User: The target is an HTH hxlR-type domain-containing protein from Actinomycetes.

Target sequence: MSAYAARFLSVPAVLKTHKWSALAIGAMEEGPQRFGALQRRPEGVSPKVLTSTLRRLEEKGFVDRTVYPAVPLHVEYSLTDLGRSVAQPLAHLRLWVENHVDEIAQA

Starting antibody Fv, numbered sequentially along each chain: VH: QITLKESGPTLVKPTQTLTLTCTVSGFSLTEYNVHWIRQPPGKALEWLGVIDGTGNTDYNAAFMSRLTITKDNSKNQVVLTMNNMDPVDTATYYCARDVYDNLILDYWGQGTLVTVSS VL: DIQMTQSPSSLSASVGDRVTITCKASQDIRNYLAWYQQKPGKAPKLLIYDASNLLTGVPDRFSGSGYGTDFTFTISSLQPEDIATYFCQQYYSDPDTFGQGTKLEIK

Backbone model:
Amino acid sequence: MSAYAARFLSVPAVLKTHKWSALAIGAMEEGPQRFGALQRRPEGVSPKVLTSTLRRLEEKGFVDRTVYPAVPLHVEYSLTDLGRSVAQPLAHLRLWVENHVDEIAQA
Amino acid sequence: QITLKESGPTLVKPTQTLTLTCTVSGFSLTEYNVHWIRQPPGKALEWLGVIDGTGNTDYNAAFMSRLTITKDNSKNQVVLTMNNMDPVDTATYYCARDVYDNLILDYWGQGTLVTVSS
Amino acid sequence: DIQMTQSPSSLSASVGDRVTITCKASQDIRNYLAWYQQKPGKAPKLLIYDASNLLTGVPDRFSGSGYGTDFTFTISSLQPEDIATYFCQQYYSDPDTFGQGTKLEIK
Repeated sequence: MSAYAARFLSVPAVLKTHKWSALAIGAMEEGPQRFGALQRRPEGVSPKVLTSTLRRLEEKGFVDRTVYPAVPLHVEYSLTDLGRSVAQPLAHLRLWVENHVDEIAQA
Repeated sequence: QITLKESGPTLVKPTQTLTLTCTVSGFSLTEYNVHWIRQPPGKALEWLGVIDGTGNTDYNAAFMSRLTITKDNSKNQVVLTMNNMDPVDTATYYCARDVYDNLILDYWGQGTLVTVSS
Repeated sequence: DIQMTQSPSSLSASVGDRVTITCKASQDIRNYLAWYQQKPGKAPKLLIYDASNLLTGVPDRFSGSGYGTDFTFTISSLQPEDIATYFCQQYYSDPDTFGQGTKLEIK
């Protein structure tokens, strides 16, 4: 398998197999979010899972982490240009899955 | 201002359950995470676990079988419960707030020394 | 778990000296490193976050640097009130781990 083909196949799989990646990107479409705001979403993510998700998204270049040196200190997460560019394809995939969930489960 | 204060027993017998309360002021437990950390005498700090704004928890795998963290947002209290205490659990126990994200612990309590001995 | 190796374990210096403390991570933690000061009988106090950023209100004589695995904490001109133990902490991945501390004494 060529390096190009392996890289191409691995990006969608990482995003697909880590459901919190897609949910976090979706939550940040409206703008920067604090960690607490991401946690308070109804999906019920644990601190460990959310932290590892954000680290992975940051490493892959989808998310920026900004620390504001205020007192008290606070941190925001936002989409990079790459993160914004993948948000719509992910939303379409999510919608497609939601519309076909019964068919997928039976396969 | 932002404060955290640990309270509870200072002496516990082996096999007993430790219960410590962290009382917080100056921030909302619904918006910030609270961690428990301990420091055995002469040793490095050990992270025990965290409770988030929605009540979800994560624990250090080394302790998760006997560790529970709960909270009461209206009382500004976070409670650590640790079962089956052993003399090796003798440590100063701290609660701390993370600046969320990601476990930067910007405010700590004074700590409470818990001695486990027969 | 990511091991944090701190050195030296103790040191003695005179008022006005430049003091340097190092932390080495067992794997790449990017800049997810904090430095704490703990005075005898007191709680740890955050000084530096993200390897190099001073928390508001921390004196300019404190600084930090590093990225990846090798990190340095410096006091440019040691003061009497700087007697303390200093710790590093990684927060890149769970569980959080801490250096074993450097006890700083003044001659």

Model: All structures and binding effects described here come from computational prediction, not laboratory measurement.

User: What does heavy Tyr100Gln/Asp106Glu do?

Model: The pair is predicted to strengthen binding and becomes the reference. Heavy Tyr100 rests against target Phe35, whereas glutamine lies against target Arg34. Heavy Asp106 only grazes target Pro72 and Leu73, but the longer glutamate packs against both and hydrogen-bonds to that leucine's backbone. Heavy Tyr107 also reaches target Pro72, while heavy Asp101 loses its hydrogen bond to target Tyr77. This comparison cannot divide the credit between the edits.

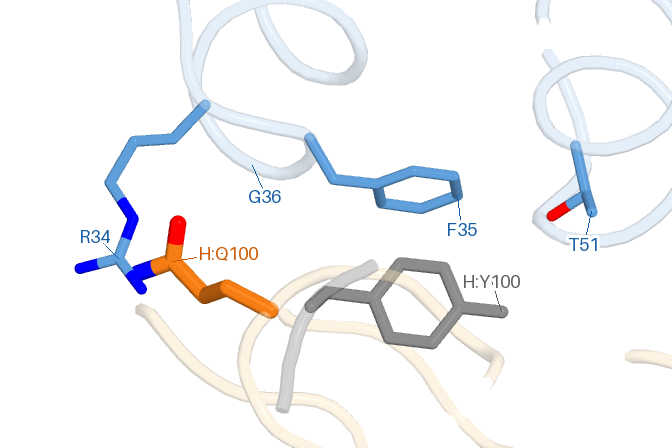
Heavy Tyr100Gln, with the old side chain gray, the new one orange, and target Arg34, Phe35, Gly36 and Thr51 blue. In every panel, a dashed line is a polar contact in that particular model; the text follows the consensus of the predictions, so the two can differ.

User: How about heavy Asn56Pro?

Model: It is strongly disfavored by the calculation. Heavy Asn56, in CDR-H2, hydrogen-bonds to the backbone of target Val45. Proline cannot donate a hydrogen bond and may distort the loop, but the variant's placement is too uncertain to describe new contacts.

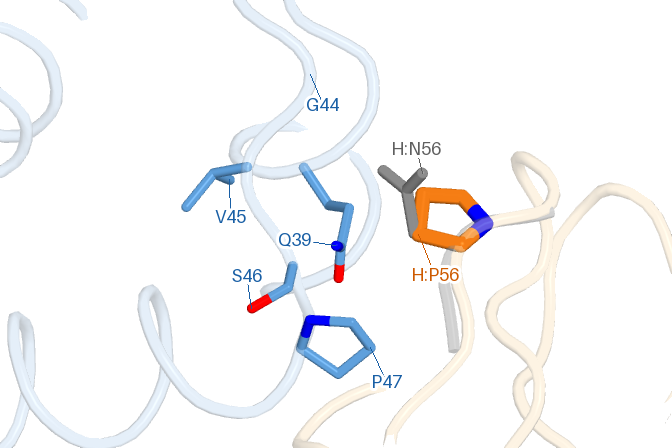
Heavy Asn56Pro beside target Gln39, Gly44, Val45, Ser46 and Pro47.

User: And heavy Thr30Asp/light Asn31Lys?

Model: This variant is expected to enhance affinity and takes over as the reference. Heavy position 30 goes from brushing target Arg40 to bonding with it through the binder's backbone, and the added negative charge may suit that arginine. Light position 31, previously without a stable contact, now puts a positive charge near target Arg65, which does not explain a gain. Both edits carry forward, their separate effects unknown.

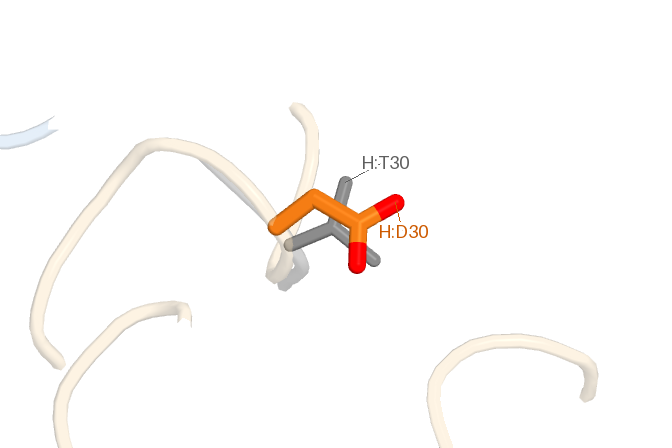
Heavy Thr30Asp, with no target residue near enough to be drawn.

User: What happens with heavy Gln100Tyr?

Model: Restoring tyrosine is predicted to weaken binding sharply. In the reference, this CDR-H3 glutamine lies against target Arg34 and hydrogen-bonds to the backbone of target Gly36. Tyrosine bonds to the arginine instead, and heavy Asp30, Thr54 and Asp58 each lose a contact, though polar contacts appear elsewhere. This single edit shows that glutamine matters, probably because its slim amide fits against the target backbone.

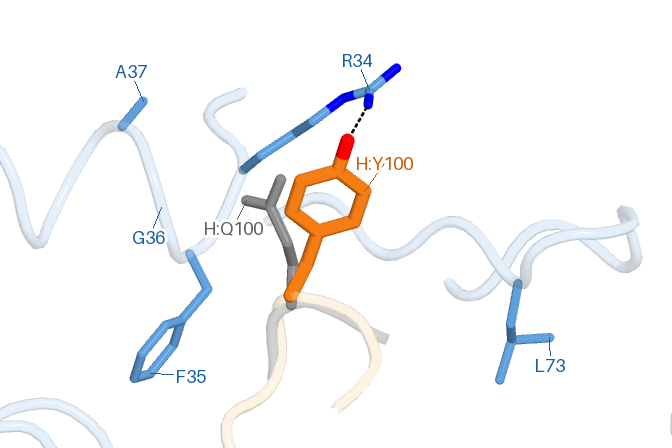
Heavy Gln100Tyr with target Arg34, Phe35, Gly36, Ala37 and Leu73.

User: How does heavy Val99Ser compare?

Model: It is predicted to be harmless but no better, so valine stays. Heavy Val99 sits against target Leu73 and Val75, which the smaller serine hardly reaches. Heavy Ile104 and Asp101 pick up contacts with those two residues, perhaps compensating.

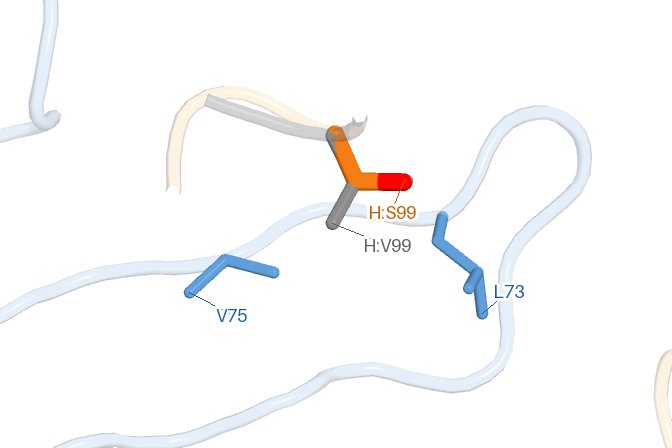
Heavy Val99Ser beside target Leu73 and Val75.

User: What about heavy Thr57Tyr/Asp58Asn?

Model: This variant is inferior by the score. Heavy position 57 only skims the target with either side chain. Heavy Asn58 still touches target Lys48, but lacks the aspartate's hydrogen bond to that residue's backbone and its packing against target Pro47. Losing an acid beside a lysine may contribute, although the tyrosine could share the blame.

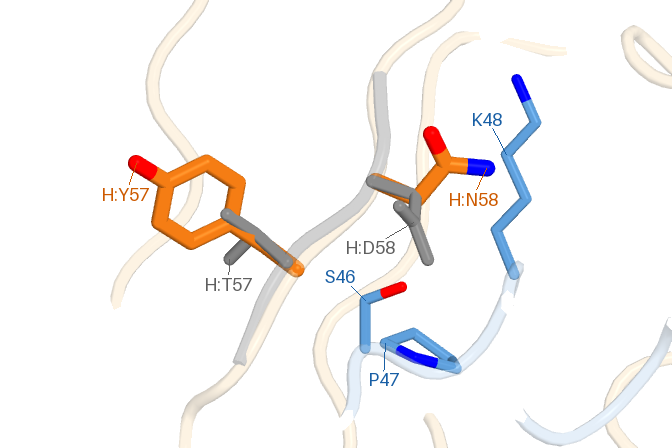
Heavy Thr57Tyr/Asp58Asn with target Ser46, Pro47 and Lys48.

User: What comes of heavy Tyr32Arg/Tyr107Phe?

Model: Together they are expected to reduce affinity. Heavy Tyr32, in CDR-H1, hydrogen-bonds to target Arg34, and its replacement sets one positive charge beside another. Contacts with target Gln39, Arg40 and Pro47 also drop away. Heavy Phe107 preserves the packing against target Pro72, so repulsion is the likelier cause, though neither edit is tested alone.

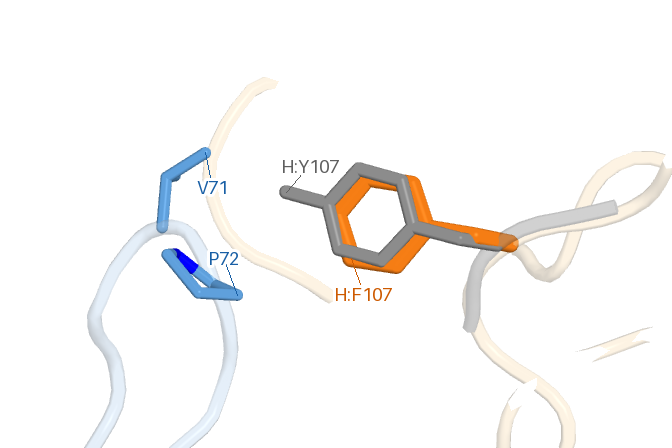
Heavy Tyr107Phe beside target Val71 and Pro72.

User: And light Asp50Thr?

Model: The edit is predicted to be harmful. Light Asp50, in CDR-L2, forms a salt bridge with target Arg65, while neutral threonine scarcely meets it. Light Lys31 no longer sits near that arginine, but any relief from repulsion apparently fails to repay the lost charge pair.

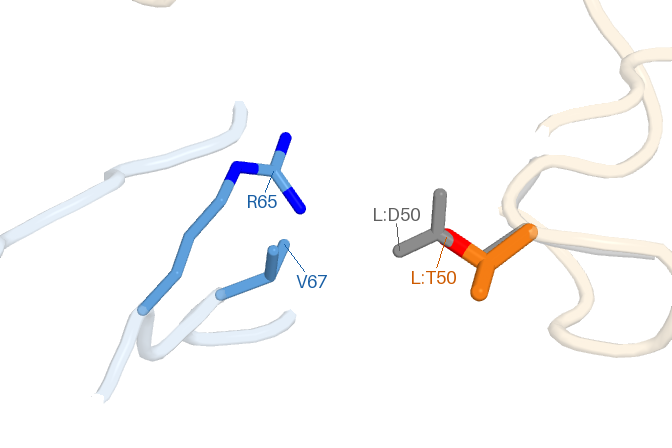
Light Asp50Thr with target Arg65 and Val67.

User: How does heavy Asn33Tyr/light Arg30Asn fare?

Model: It is far inferior by the score. Heavy Asn33 only grazes target Phe35, whereas tyrosine packs against it and hydrogen-bonds to target Gln39. However, light position 30 gives up its salt bridge to target Glu59, heavy Thr54 loses its packing, and heavy Gln100 loses its bond to target Gly36. Either the bulky ring or the missing charge could be responsible.

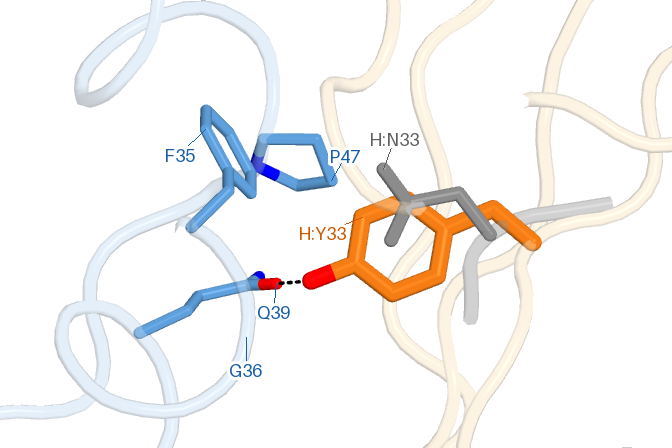
Heavy Asn33Tyr among target Phe35, Gly36, Gln39 and Pro47.

User: What does heavy Gln100Trp do?

Model: A large reduction in affinity is expected. Tryptophan still leans on target Arg34 but drops the hydrogen bond to the target Gly36 backbone, and heavy Asp58 and Glu106 lose packing. As with tyrosine, an aromatic ring seems a poor substitute for the flexible amide.

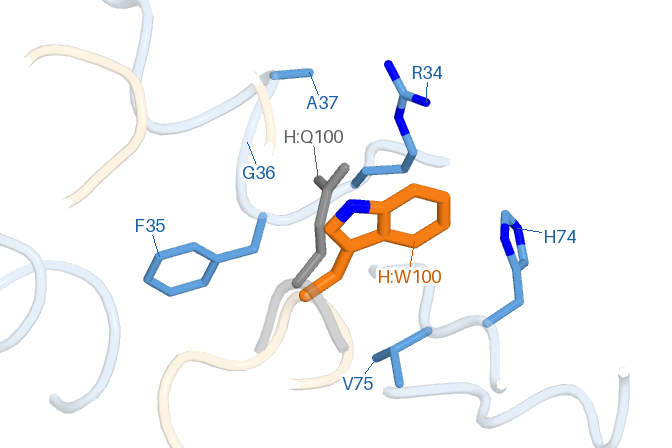
Heavy Gln100Trp with target Arg34, Phe35, Gly36, Ala37, His74 and Val75.

User: What about heavy Asp101Arg/Ile104Val?

Model: The calculation heavily disfavors this CDR-H3 pair. Heavy Asp101 forms a salt bridge with target Arg65, whereas arginine lies against target Phe35 and Pro47, and heavy Val50 and Asp58 lose their contacts with that proline. Heavy position 104 is marginal before and after. The charge reversal is the more plausible cause, though it is not isolated.

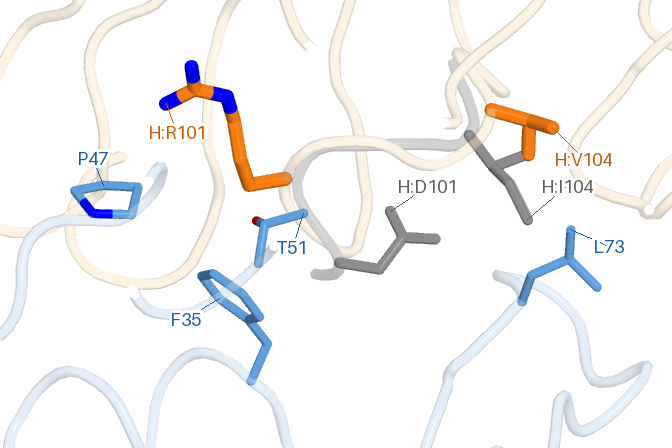
Heavy Asp101Arg/Ile104Val, the old binder laid onto the new pose, with target Phe35, Pro47, Thr51 and Leu73.

User: And heavy Asp52Gly?

Model: It is favored by the calculation and becomes the reference. Heavy Asp52 hydrogen-bonds to target Gln39 and touches target Pro47, while glycine hardly contacts either. Instead, the backbone of heavy Gly53 bonds to target Gln39, and heavy Asn56 trades its hydrogen bond for packing against target Gly44 and Val45. Removing the side chain may let CDR-H2 settle into a better fit.

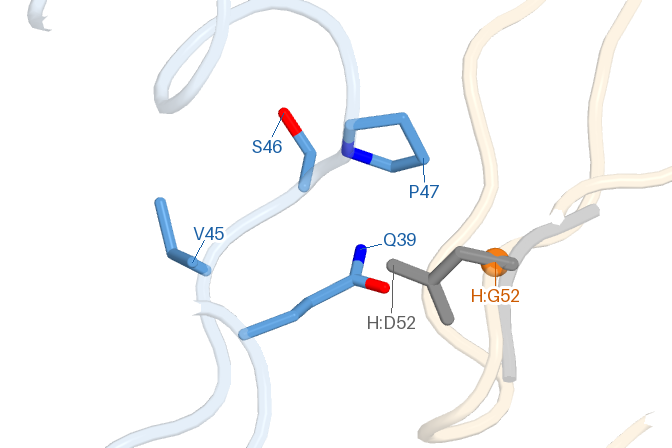
Heavy Asp52Gly beside target Gln39, Val45, Ser46 and Pro47.

User: What happens with heavy Arg97Tyr?

Model: Binding is predicted to weaken. Both side chains only brush target Pro72, so direct contacts do not explain it. Further along CDR-H3, heavy Gln100 loses a hydrogen bond to target Phe35, and heavy Asn102 loses those to target Pro47 and Thr51, despite gains outside the loop. The arginine may help maintain the loop's shape.

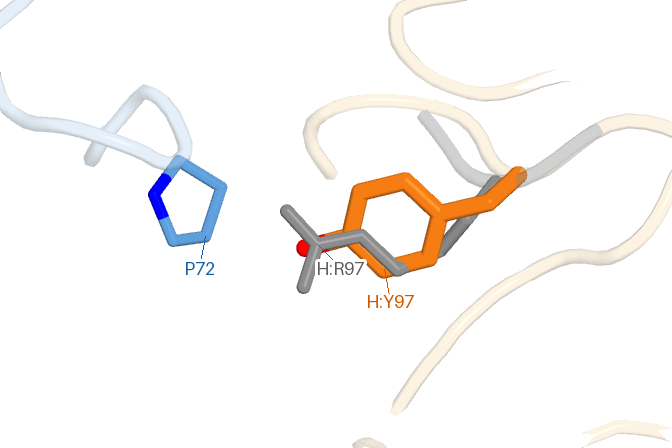
Heavy Arg97Tyr near target Pro72.

User: How about light Tyr92His/Asp94Ser?

Model: These CDR-L3 edits are predicted to be harmful as a pair. Light Tyr92 lies against target Arg55 and bonds to it through its own backbone, while histidine makes only glancing contact. Light Ser94 still touches target Lys48 but cannot replace the aspartate's salt bridge. Either loss may matter, and new contacts with target Glu58 and Glu59 appear not to compensate.

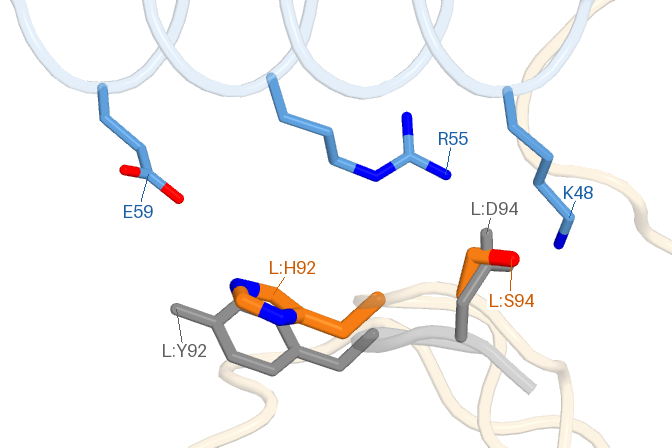
Light Tyr92His/Asp94Ser with target Lys48, Arg55 and Glu59.

User: What does heavy Asp58Tyr do?

Model: It is expected to reduce affinity greatly. Tyrosine stays against target Lys48 but loses the aspartate's hydrogen bonds to target Ser46 and the lysine's backbone. Together with the earlier variant containing asparagine here, this suggests that the site prefers a small, negatively charged acceptor.

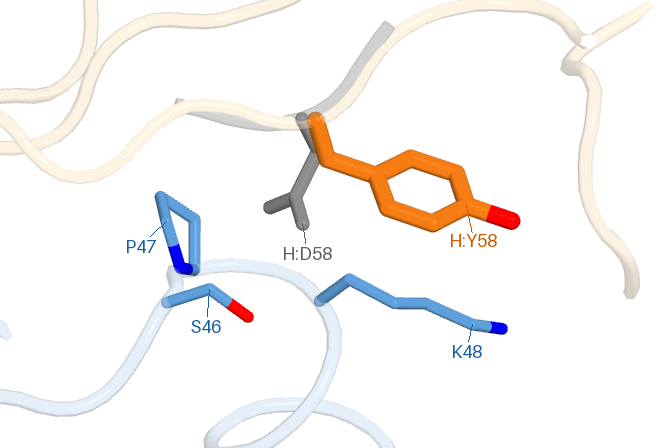
Heavy Asp58Tyr beside target Ser46, Pro47 and Lys48.

User: Which design ranks highest overall?

Model: The variant carrying heavy Thr30Asp/Asp52Gly/Tyr100Gln/Asp106Glu and light Asn31Lys does. It is far superior to the start by the score, and its interface is predicted with confidence.

Final sequence: VH: QITLKESGPTLVKPTQTLTLTCTVSGFSLDEYNVHWIRQPPGKALEWLGVIGGTGNTDYNAAFMSRLTITKDNSKNQVVLTMNNMDPVDTATYYCARDVQDNLILEYWGQGTLVTVSS VL: DIQMTQSPSSLSASVGDRVTITCKASQDIRKYLAWYQQKPGKAPKLLIYDASNLLTGVPDRFSGSGYGTDFTFTISSLQPEDIATYFCQQYYSDPDTFGQGTKLEIK

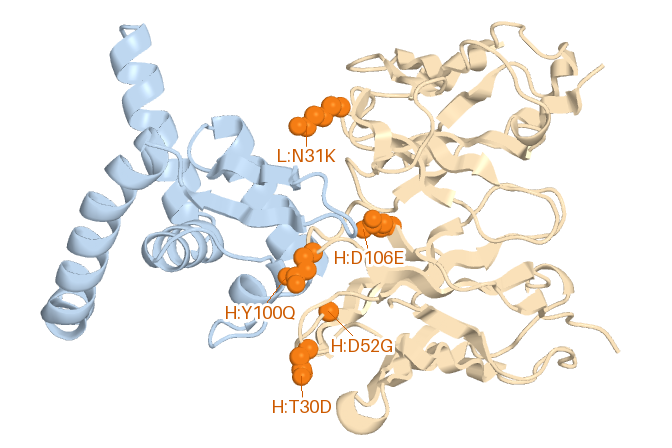
The whole final complex, with the target pale blue, the binder pale orange, and side chains that differ from the start as orange spheres.

User: What does this target want from a binder?

Model: The predictions favor acids facing its basic residues: heavy Asp101 and light Asp50 at target Arg65, and heavy Asp58 and light Asp94 around target Lys48. Light Arg30 supplies the opposite pairing with target Glu59. Among these, single edits support only light Asp50 and heavy Asp58.

They also favor polar groups that reach the target backbone, most clearly heavy Gln100 at target Phe35 and Gly36, accompanied by heavy Asn102 and Glu106. Heavy Gly52 and Arg97 seem to help through loop shape. Light Tyr32 and Tyr92 cover target Arg55, while light Tyr49, light Leu55 and heavy Val99 surround the hydrophobic target Leu73, although heavy position 99 tolerates serine.

The calculations argue against aromatic rings at heavy positions 58, 97 and 100, proline at heavy position 56 and, on the evidence of paired edits, arginine at heavy positions 32 and 101.